Side-chain substitutions in a minibinder against a ClpX-type ZB domain

The site on this ClpX-type ZB domain-containing protein, from Bdellovibrionota, asks one small binder to cover greasy side chains, pair with exposed backbone and accommodate positive charges. Nonpolar residues line its strands and a helix, with lysine and arginine close by. All structures and binding effects described here are model predictions, and none is an experimental finding.

Target sequence: MRTDLNELKNFLEYDFNKKMEFNPQYYKKAFARDLGISATALNEFLAGKRELSYKNINTVFRYINSRVHCSWCDRHKDNTKFLIQGPRNQYICNICVDKCNEIVRDYCR

Starting binder, 64 residues: SPSNGVITFEELIAIMEEQAKKVKDKKRAQELIDKVQEAYDKGADLPVLALYIVLFIQLVEENQ

Predicted structure:
Amino acid sequence: MRTDLNELKNFLEYDFNKKMEFNPQYYKKAFARDLGISATALNEFLAGKRELSYKNINTVFRYINSRVHCSWCDRHKDNTKFLIQGPRNQYICNICVDKCNEIVRDYCR
Amino acid sequence: SPSNGVITFEELIAIMEEQAKKVKDKKRAQELIDKVQEAYDKGADLPVLALYIVLFIQLVEENQ
């Protein structure tokens, strides 16, 4: 759990910024509501002032797990061997990488 | 396998760097790694990132 705290902060900040890119009026209180935790808990966690409670950690991880899927084929991470993390909270799974490899080999050979 | 089914970008680069040690054309391998890093830094769309990863995979496979 401790080894993922910086990755957790980075994921949440990236996800918030992506949502704000789609809707410039989107704000931290709305994000906290979507996560299922209080705005105070979210803001203090991101600022490094407090750790999340175990309840809030579980809630945030459920949110993250529901959002982690291949951006290409929509398979959830549990239905793939692995996902490769790309920019802007994008992922590509091993199945899609294999398909892309087949396409490139067929086209370039 | 990665611990949670996700290869982070840092882990991807580390894997590619390790594989590049086994390739004869080390200049080409490094060029593709640099392209992957550049695509990531620029926030490129997934197809662009995937292209460079695939080209690297093919280079490694051809040097087996």
């Amino acid at each position: 759990m401790r080894t993922d705290l910086n990755e957790l902060k980075n994921f949440l900040e990236y996800d918030f910024n992506k949502k704000m890119e789609f809707n410039p009026q989107y704000y931290k209180k709305a994000f906290a509501r979507d996560l299922g935790i209080s705005a105070t808990a979210l803001n203090e966690f991101l600022a490094g002032k407090r750790e999340l409670s175990y309840k809030n950690i579980n809630t945030v991880f459920r949110y993250i797990n529901s959002r982690v899927h291949c951006s290409w084929c929509d398979r959830h991470k549990d239905n793939t061997k692995f996902l490769i993390q790309g920019p802007r909270n994008q992922y590509i799974c091993n199945i899609c990488v294999d398909k892309c490899n087949e396409i490139v080999r067929d086209y370039c050979r | 396998s990665p611990s949670n089914g996700v290869i982070t970008f840092e882990e991807l680069i580390a894997i590619m760097e390790e594989q590049a040690k086994k390739v004869k054309d080390k200049k080409r391998a490094q060029e593709l790694i640099d392209k992957v890093q550049e695509a990531y830094d620029k926030g490129a769309d997934l197809p662009v990132l995937a292209l460079y990863i695939v080209l690297f995979i093919q280079l490694v496979e051809e040097n087996q």

In the starting model, binder G5 and I7, in the N-terminal loop, pair with the target backbone at L83 and Q85. Binder Y40, in helix 2, lies over target G86 and P87, while helix 3 runs from target W72 to the helix carrying V104 and R105. Every substitution is in the binder, and each step is compared with the parent, the best design up to that point.

Step 1 makes Q58K in helix 3, which in terms of predicted binding is a step backward. The glutamine hydrogen-bonds to target N101, including its backbone, and packs against V104. With lysine there is no reliable model of the complex. Its ammonium group may be a poor replacement for the amide's hydrogen bonding, and the variant is set aside.

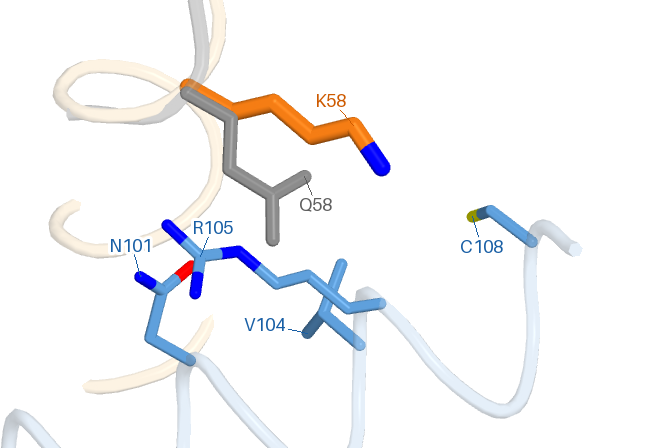
Q58K beside target N101, V104, R105 and C108, with the old side chain gray, the new one orange and target residues blue. Only one of the repeated predictions is pictured each time, with dashes for its possible hydrogen bonds; the discussion ignores those that don't recur across predictions.

The E62M variant of step 2 is predicted to bind about as well as the parent, which is retained. Neither glutamate nor methionine holds a lasting contact from this position near the end of helix 3.

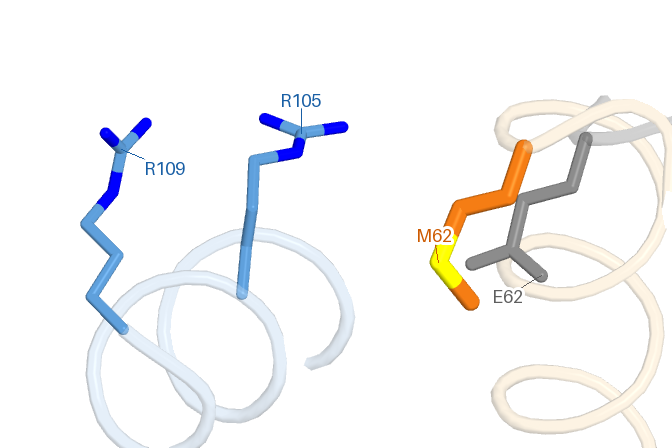
E62M with target R105 and R109.

Once step 3 introduces I7L, Y40F, L46E and E62D, predicted affinity is lower, and the set is discarded. In the parent, I7 packs against target F82 and I84, Y40 against G86 and P87, and L46 against W72, Q90 and I92, while E62 is free. The variant has no dependable bound arrangement. A carboxylate at the largely nonpolar site of L46 is a plausible cause, but the four effects cannot be separated.

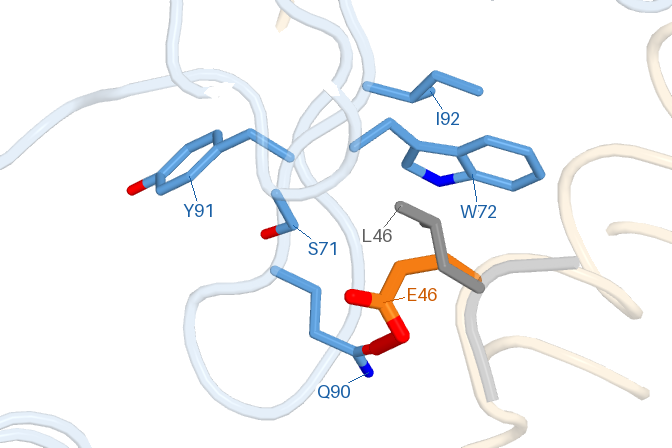
L46E among target S71, W72, Q90, Y91 and I92.

L49I, in step 4, is expected to make no difference to binding and is not kept. Leucine in helix 3 only grazes target G86 and P87. Isoleucine rests more firmly on P87, evidently without enough benefit to register.

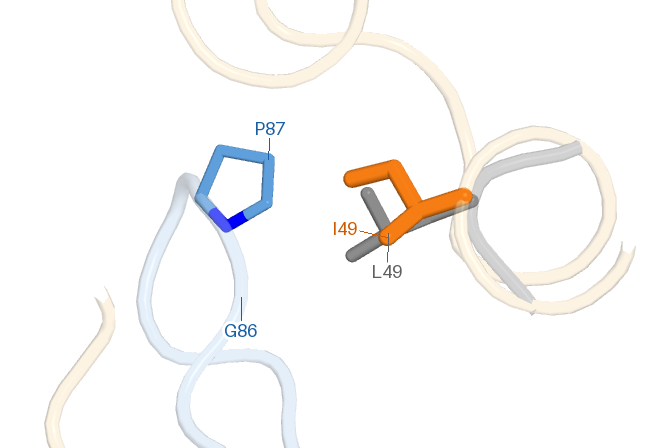
L49I near target G86 and P87.

Step 5 combines I7L, G43S, D45N and L46S, a predicted loss relative to the parent, which stands. Binder G43 and D45, in the loop before helix 3, hold target R88 through a backbone hydrogen bond and a salt bridge. Asparagine removes the charge, serine at 46 gives up nonpolar surface, and leucine reshapes the side chain facing target F82 and I84. No convincing complex emerges, and no single substitution can be blamed.

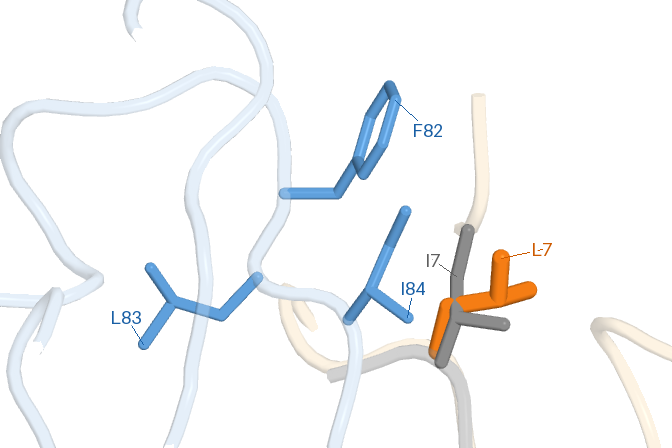
I7L against target F82, L83 and I84.

In step 6, the E62R variant is expected to bind about equally and is not adopted. Like glutamate, arginine finds no steady partner, which may explain why reversing the charge costs nothing apparent.

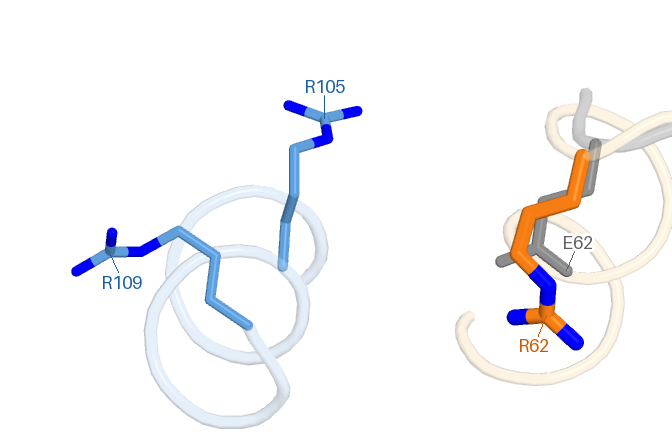
E62R with target R105 and R109.

With G5T, V6I, L12A and I57V in the sequence at step 7, computed affinity falls, and the parent stays. G5 pairs with the backbone of target L83, V6 packs on Y91, L12 in helix 1 covers I84, and I57 in helix 3 brushes V97 and N101. The variant's placement is uncertain. Threonine could restrict the pairing loop and alanine could leave a gap over I84, although neither is tested alone.

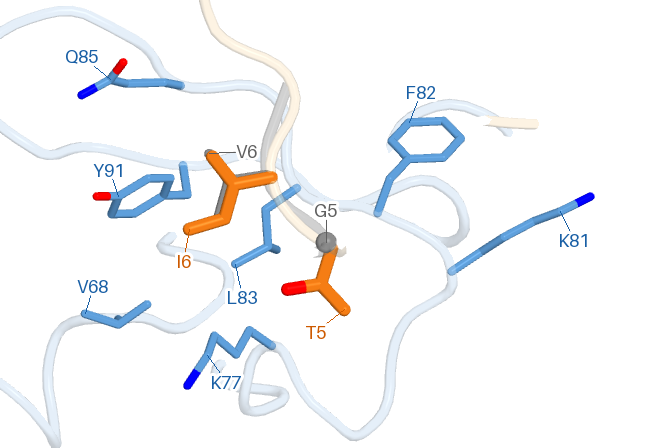
V6I and G5T with target V68, K77, K81, F82, L83, Q85 and Y91.

L46V, in step 8, is predicted to leave binding as it is and is not kept. The shorter side chain loses target W72 but still meets Q90 and I92, suggesting that a smaller hydrophobic residue suffices at this end of helix 3.

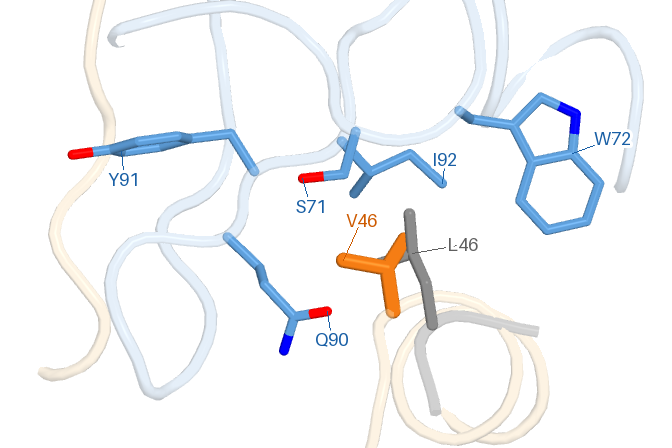
L46V among target S71, W72, Q90, Y91 and I92.

Step 9 makes P47S, a predicted improvement in binding that becomes the parent. Proline and serine both pack against target W72 from the start of helix 3. Elsewhere, the salt bridge from binder D45 to target R88 and the contact of binder L46 with target I92 disappear. The contacts do not explain the gain.

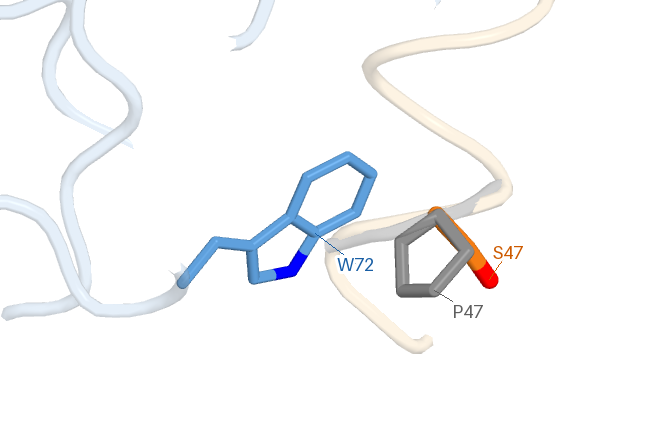
P47S beside target W72.

The V54Q variant of step 10 is expected to bind far worse and is rejected. Valine, midway along helix 3, fits against C100, N101 and V104 of the target helix, whereas glutamine yields no trustworthy complex. A longer, polar side chain would plausibly crowd this patch and bury an amide without suitable partners.

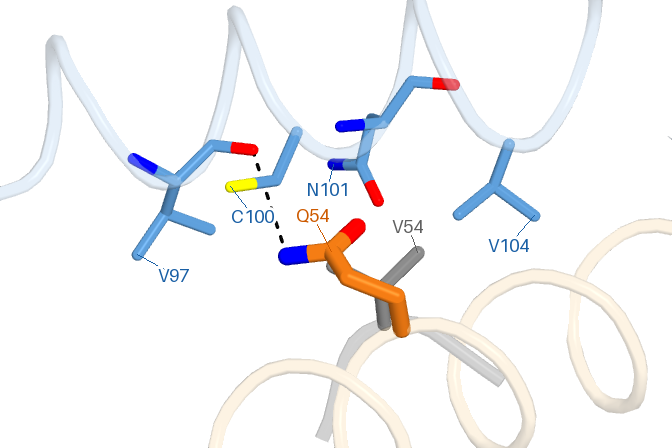
V54Q facing target V97, C100, N101 and V104.

Once step 11 introduces V6K, predicted affinity is much lower, and valine is retained. It packs on the ring of target Y91, between the binder residues that pair with the target strand. The lysine variant cannot be placed reliably. Replacing compact packing with a flexible cation, close to target K77, may unsettle the whole loop.

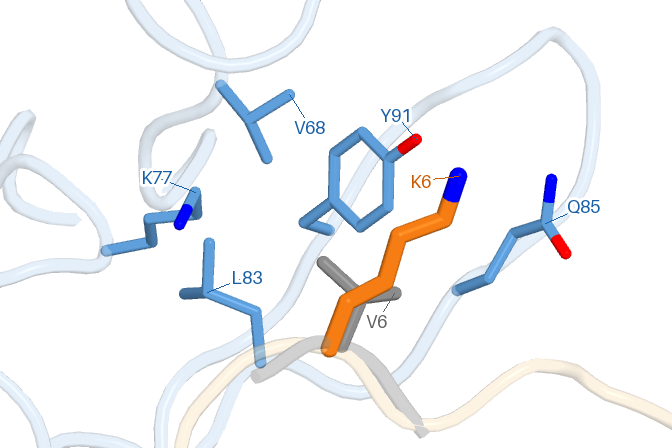
V6K with target V68, K77, L83, Q85 and Y91.

E62D, in step 12, is predicted to improve binding and is carried forward. Aspartate forms a salt bridge with target R105, and binder Q58 now packs against that arginine too. Since glutamate, methionine and arginine all lack steady contacts here, the benefit seems to depend on where the shorter side chain holds its negative charge.

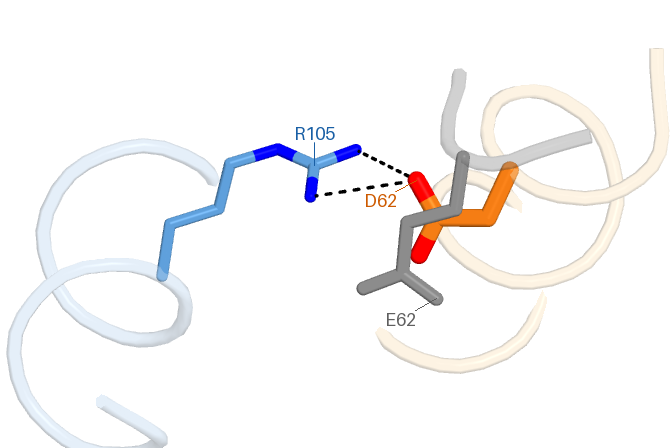
E62D beside target R105.

Step 13 makes F9P at the start of helix 1, a further gain in predicted binding, and the variant becomes the parent. The backbone hydrogen bond from F9 to target Q85 gives way to packing by the proline ring. Binder Y40 gains a hydrogen bond to the Q85 backbone, and D45 recovers its salt bridge with target R88. Proline suits the first turn of a helix and may steady this junction against the target.

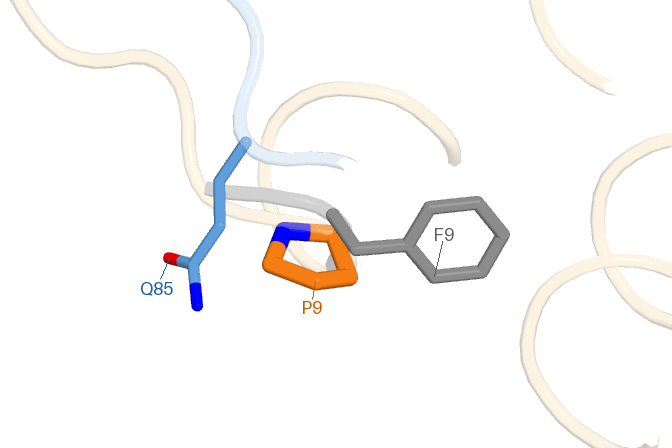
F9P beside target Q85.

The N63Q variant of step 14 is expected to bind about as well as the parent, which is unchanged. Neither amide makes a steady contact with the target from the end of helix 3.

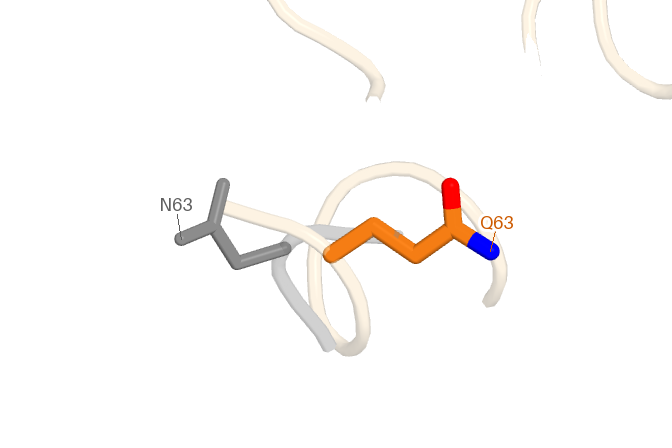
N63Q, with no target residue close enough to be drawn.

With A44L, A50V, Q58R and N63Q together in step 15, predicted affinity is higher, and all four are carried forward. Alanine at 50 in helix 3 packs only on target W72, while valine also reaches I92 and C100. Arginine at 58 keeps a hydrogen bond to target N101 and packing on V104 and R105, but loses the bond to the N101 backbone and brings like charges together at R105. Loop residue 44 still only skims target P87 and R88, and residue 63 remains free.

Elsewhere, binder V6 gains contact with target K77, while S47 leaves target W72 and D62 loses its salt bridge. Fuller hydrophobic packing by V50 is an attractive explanation, but no variant isolates it. Nor does the result show that arginine itself helps at 58, where lysine fared worse in an earlier parent.

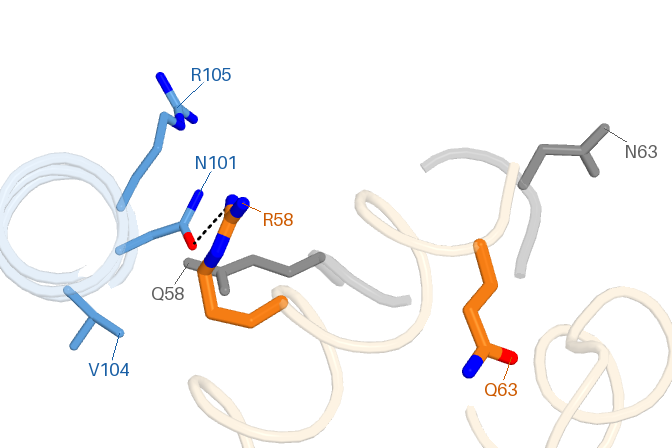
Q58R and N63Q with target N101, V104 and R105.

P9L, in step 16, is predicted to impair binding, so proline stays. Leucine loses the contact with target Q85, and packing also lapses between binder V6 and target K77, L12 and I84, and L49 and P87. These scattered losses support the inference that proline positions the surrounding interface better than either leucine or phenylalanine.

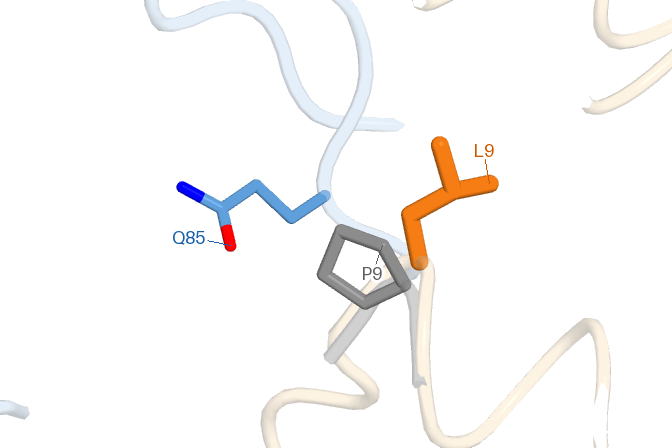
P9L beside target Q85.

Step 17 makes L44F, neither a gain nor a loss in predicted binding, and leucine remains. Both side chains make only glancing contact with target P87 and R88, so the aromatic ring appears to add little useful surface.

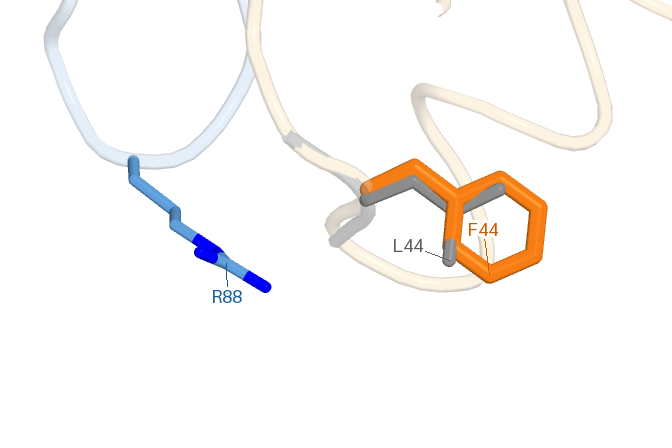
L44F near target R88.

The G43A variant of step 18 is expected to bind about equally and is not kept. In this parent, glycine lies only loosely against target P87 and R88. Alanine packs on R88 and restores a backbone hydrogen bond to it, yet these contacts bring no evident advantage.

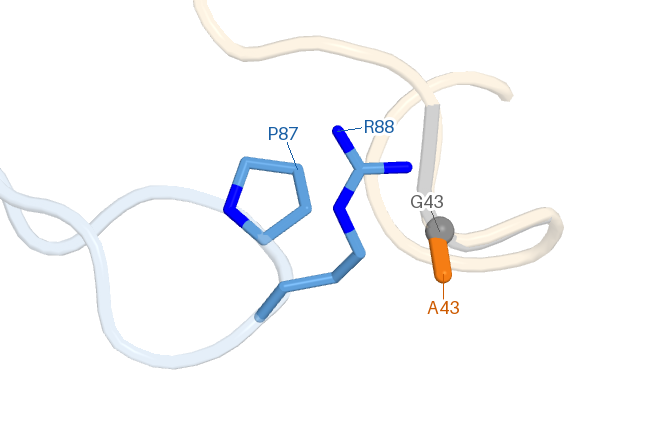
G43A near target P87 and R88, with the old binder laid onto the new pose.

Once step 19 introduces D45S, predicted affinity is essentially unchanged, and aspartate stays. The salt bridge to target R88 is replaced by slight contact with P87 and R88. Binder L46 gains packing on target Y91, and binder E61 a hydrogen bond to target N101. These may compensate, or the bridge may contribute little.

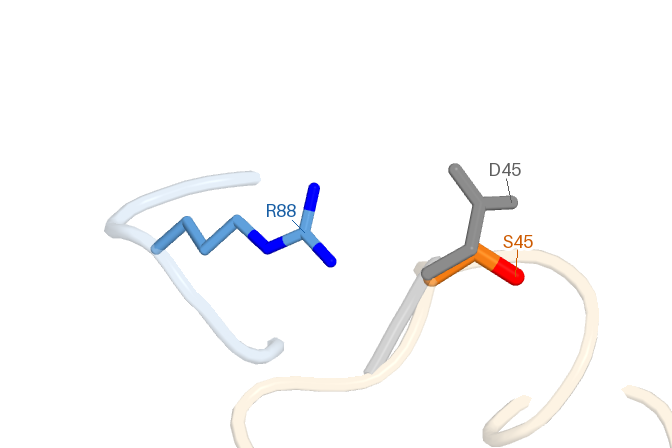
D45S near target R88.

The best design overall comes from step 15 and carries F9P, A44L, P47S, A50V, Q58R, E62D and N63Q. It is predicted to bind far better than the starting design, and its interface is modelled with confidence.

Final binder: SPSNGVITPEELIAIMEEQAKKVKDKKRAQELIDKVQEAYDKGLDLSVLVLYIVLFIRLVEDQQ

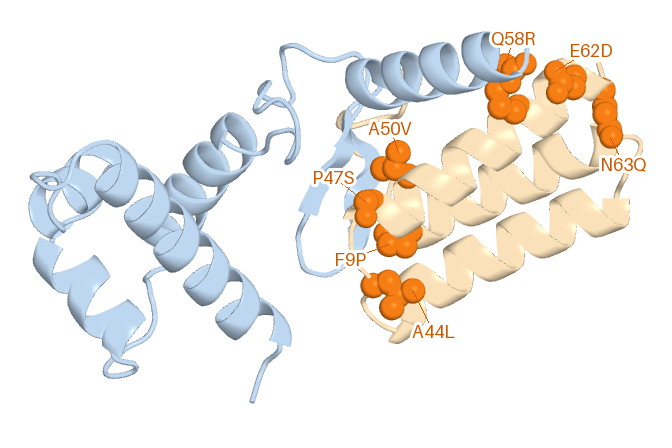
The whole final complex, with the target pale blue, the binder pale orange and side chains that differ from the start as orange spheres.

The predictions favor a binder that pairs with the target strand and covers the adjoining nonpolar surface. Binder G5 and I7 supply backbone hydrogen bonds to target L83 and Q85, with valine at 6 on Y91 and proline at 9 on Q85. Hydrophobic I7, L12 and I53 cover target I84, and the Y40 ring lies over G86 and P87. Along helix 3, the preferred design has aliphatic side chains at 46, 50 and 54 facing target W72, I92, C100 and V104, serine at 47, and a hydrogen-bonding residue at 58 for target N101. Aspartate is favored at 62, although its salt bridge does not persist, and the charge at 45 appears dispensable. Positions 43, 44, 49 and 63 tolerate the single substitutions tried. The predictions argue most strongly against lysine at 6 and glutamine at 54, and also against lysine at 58 and leucine at 9. Polar residues at 46 merit caution, though they appear only in combination with other substitutions.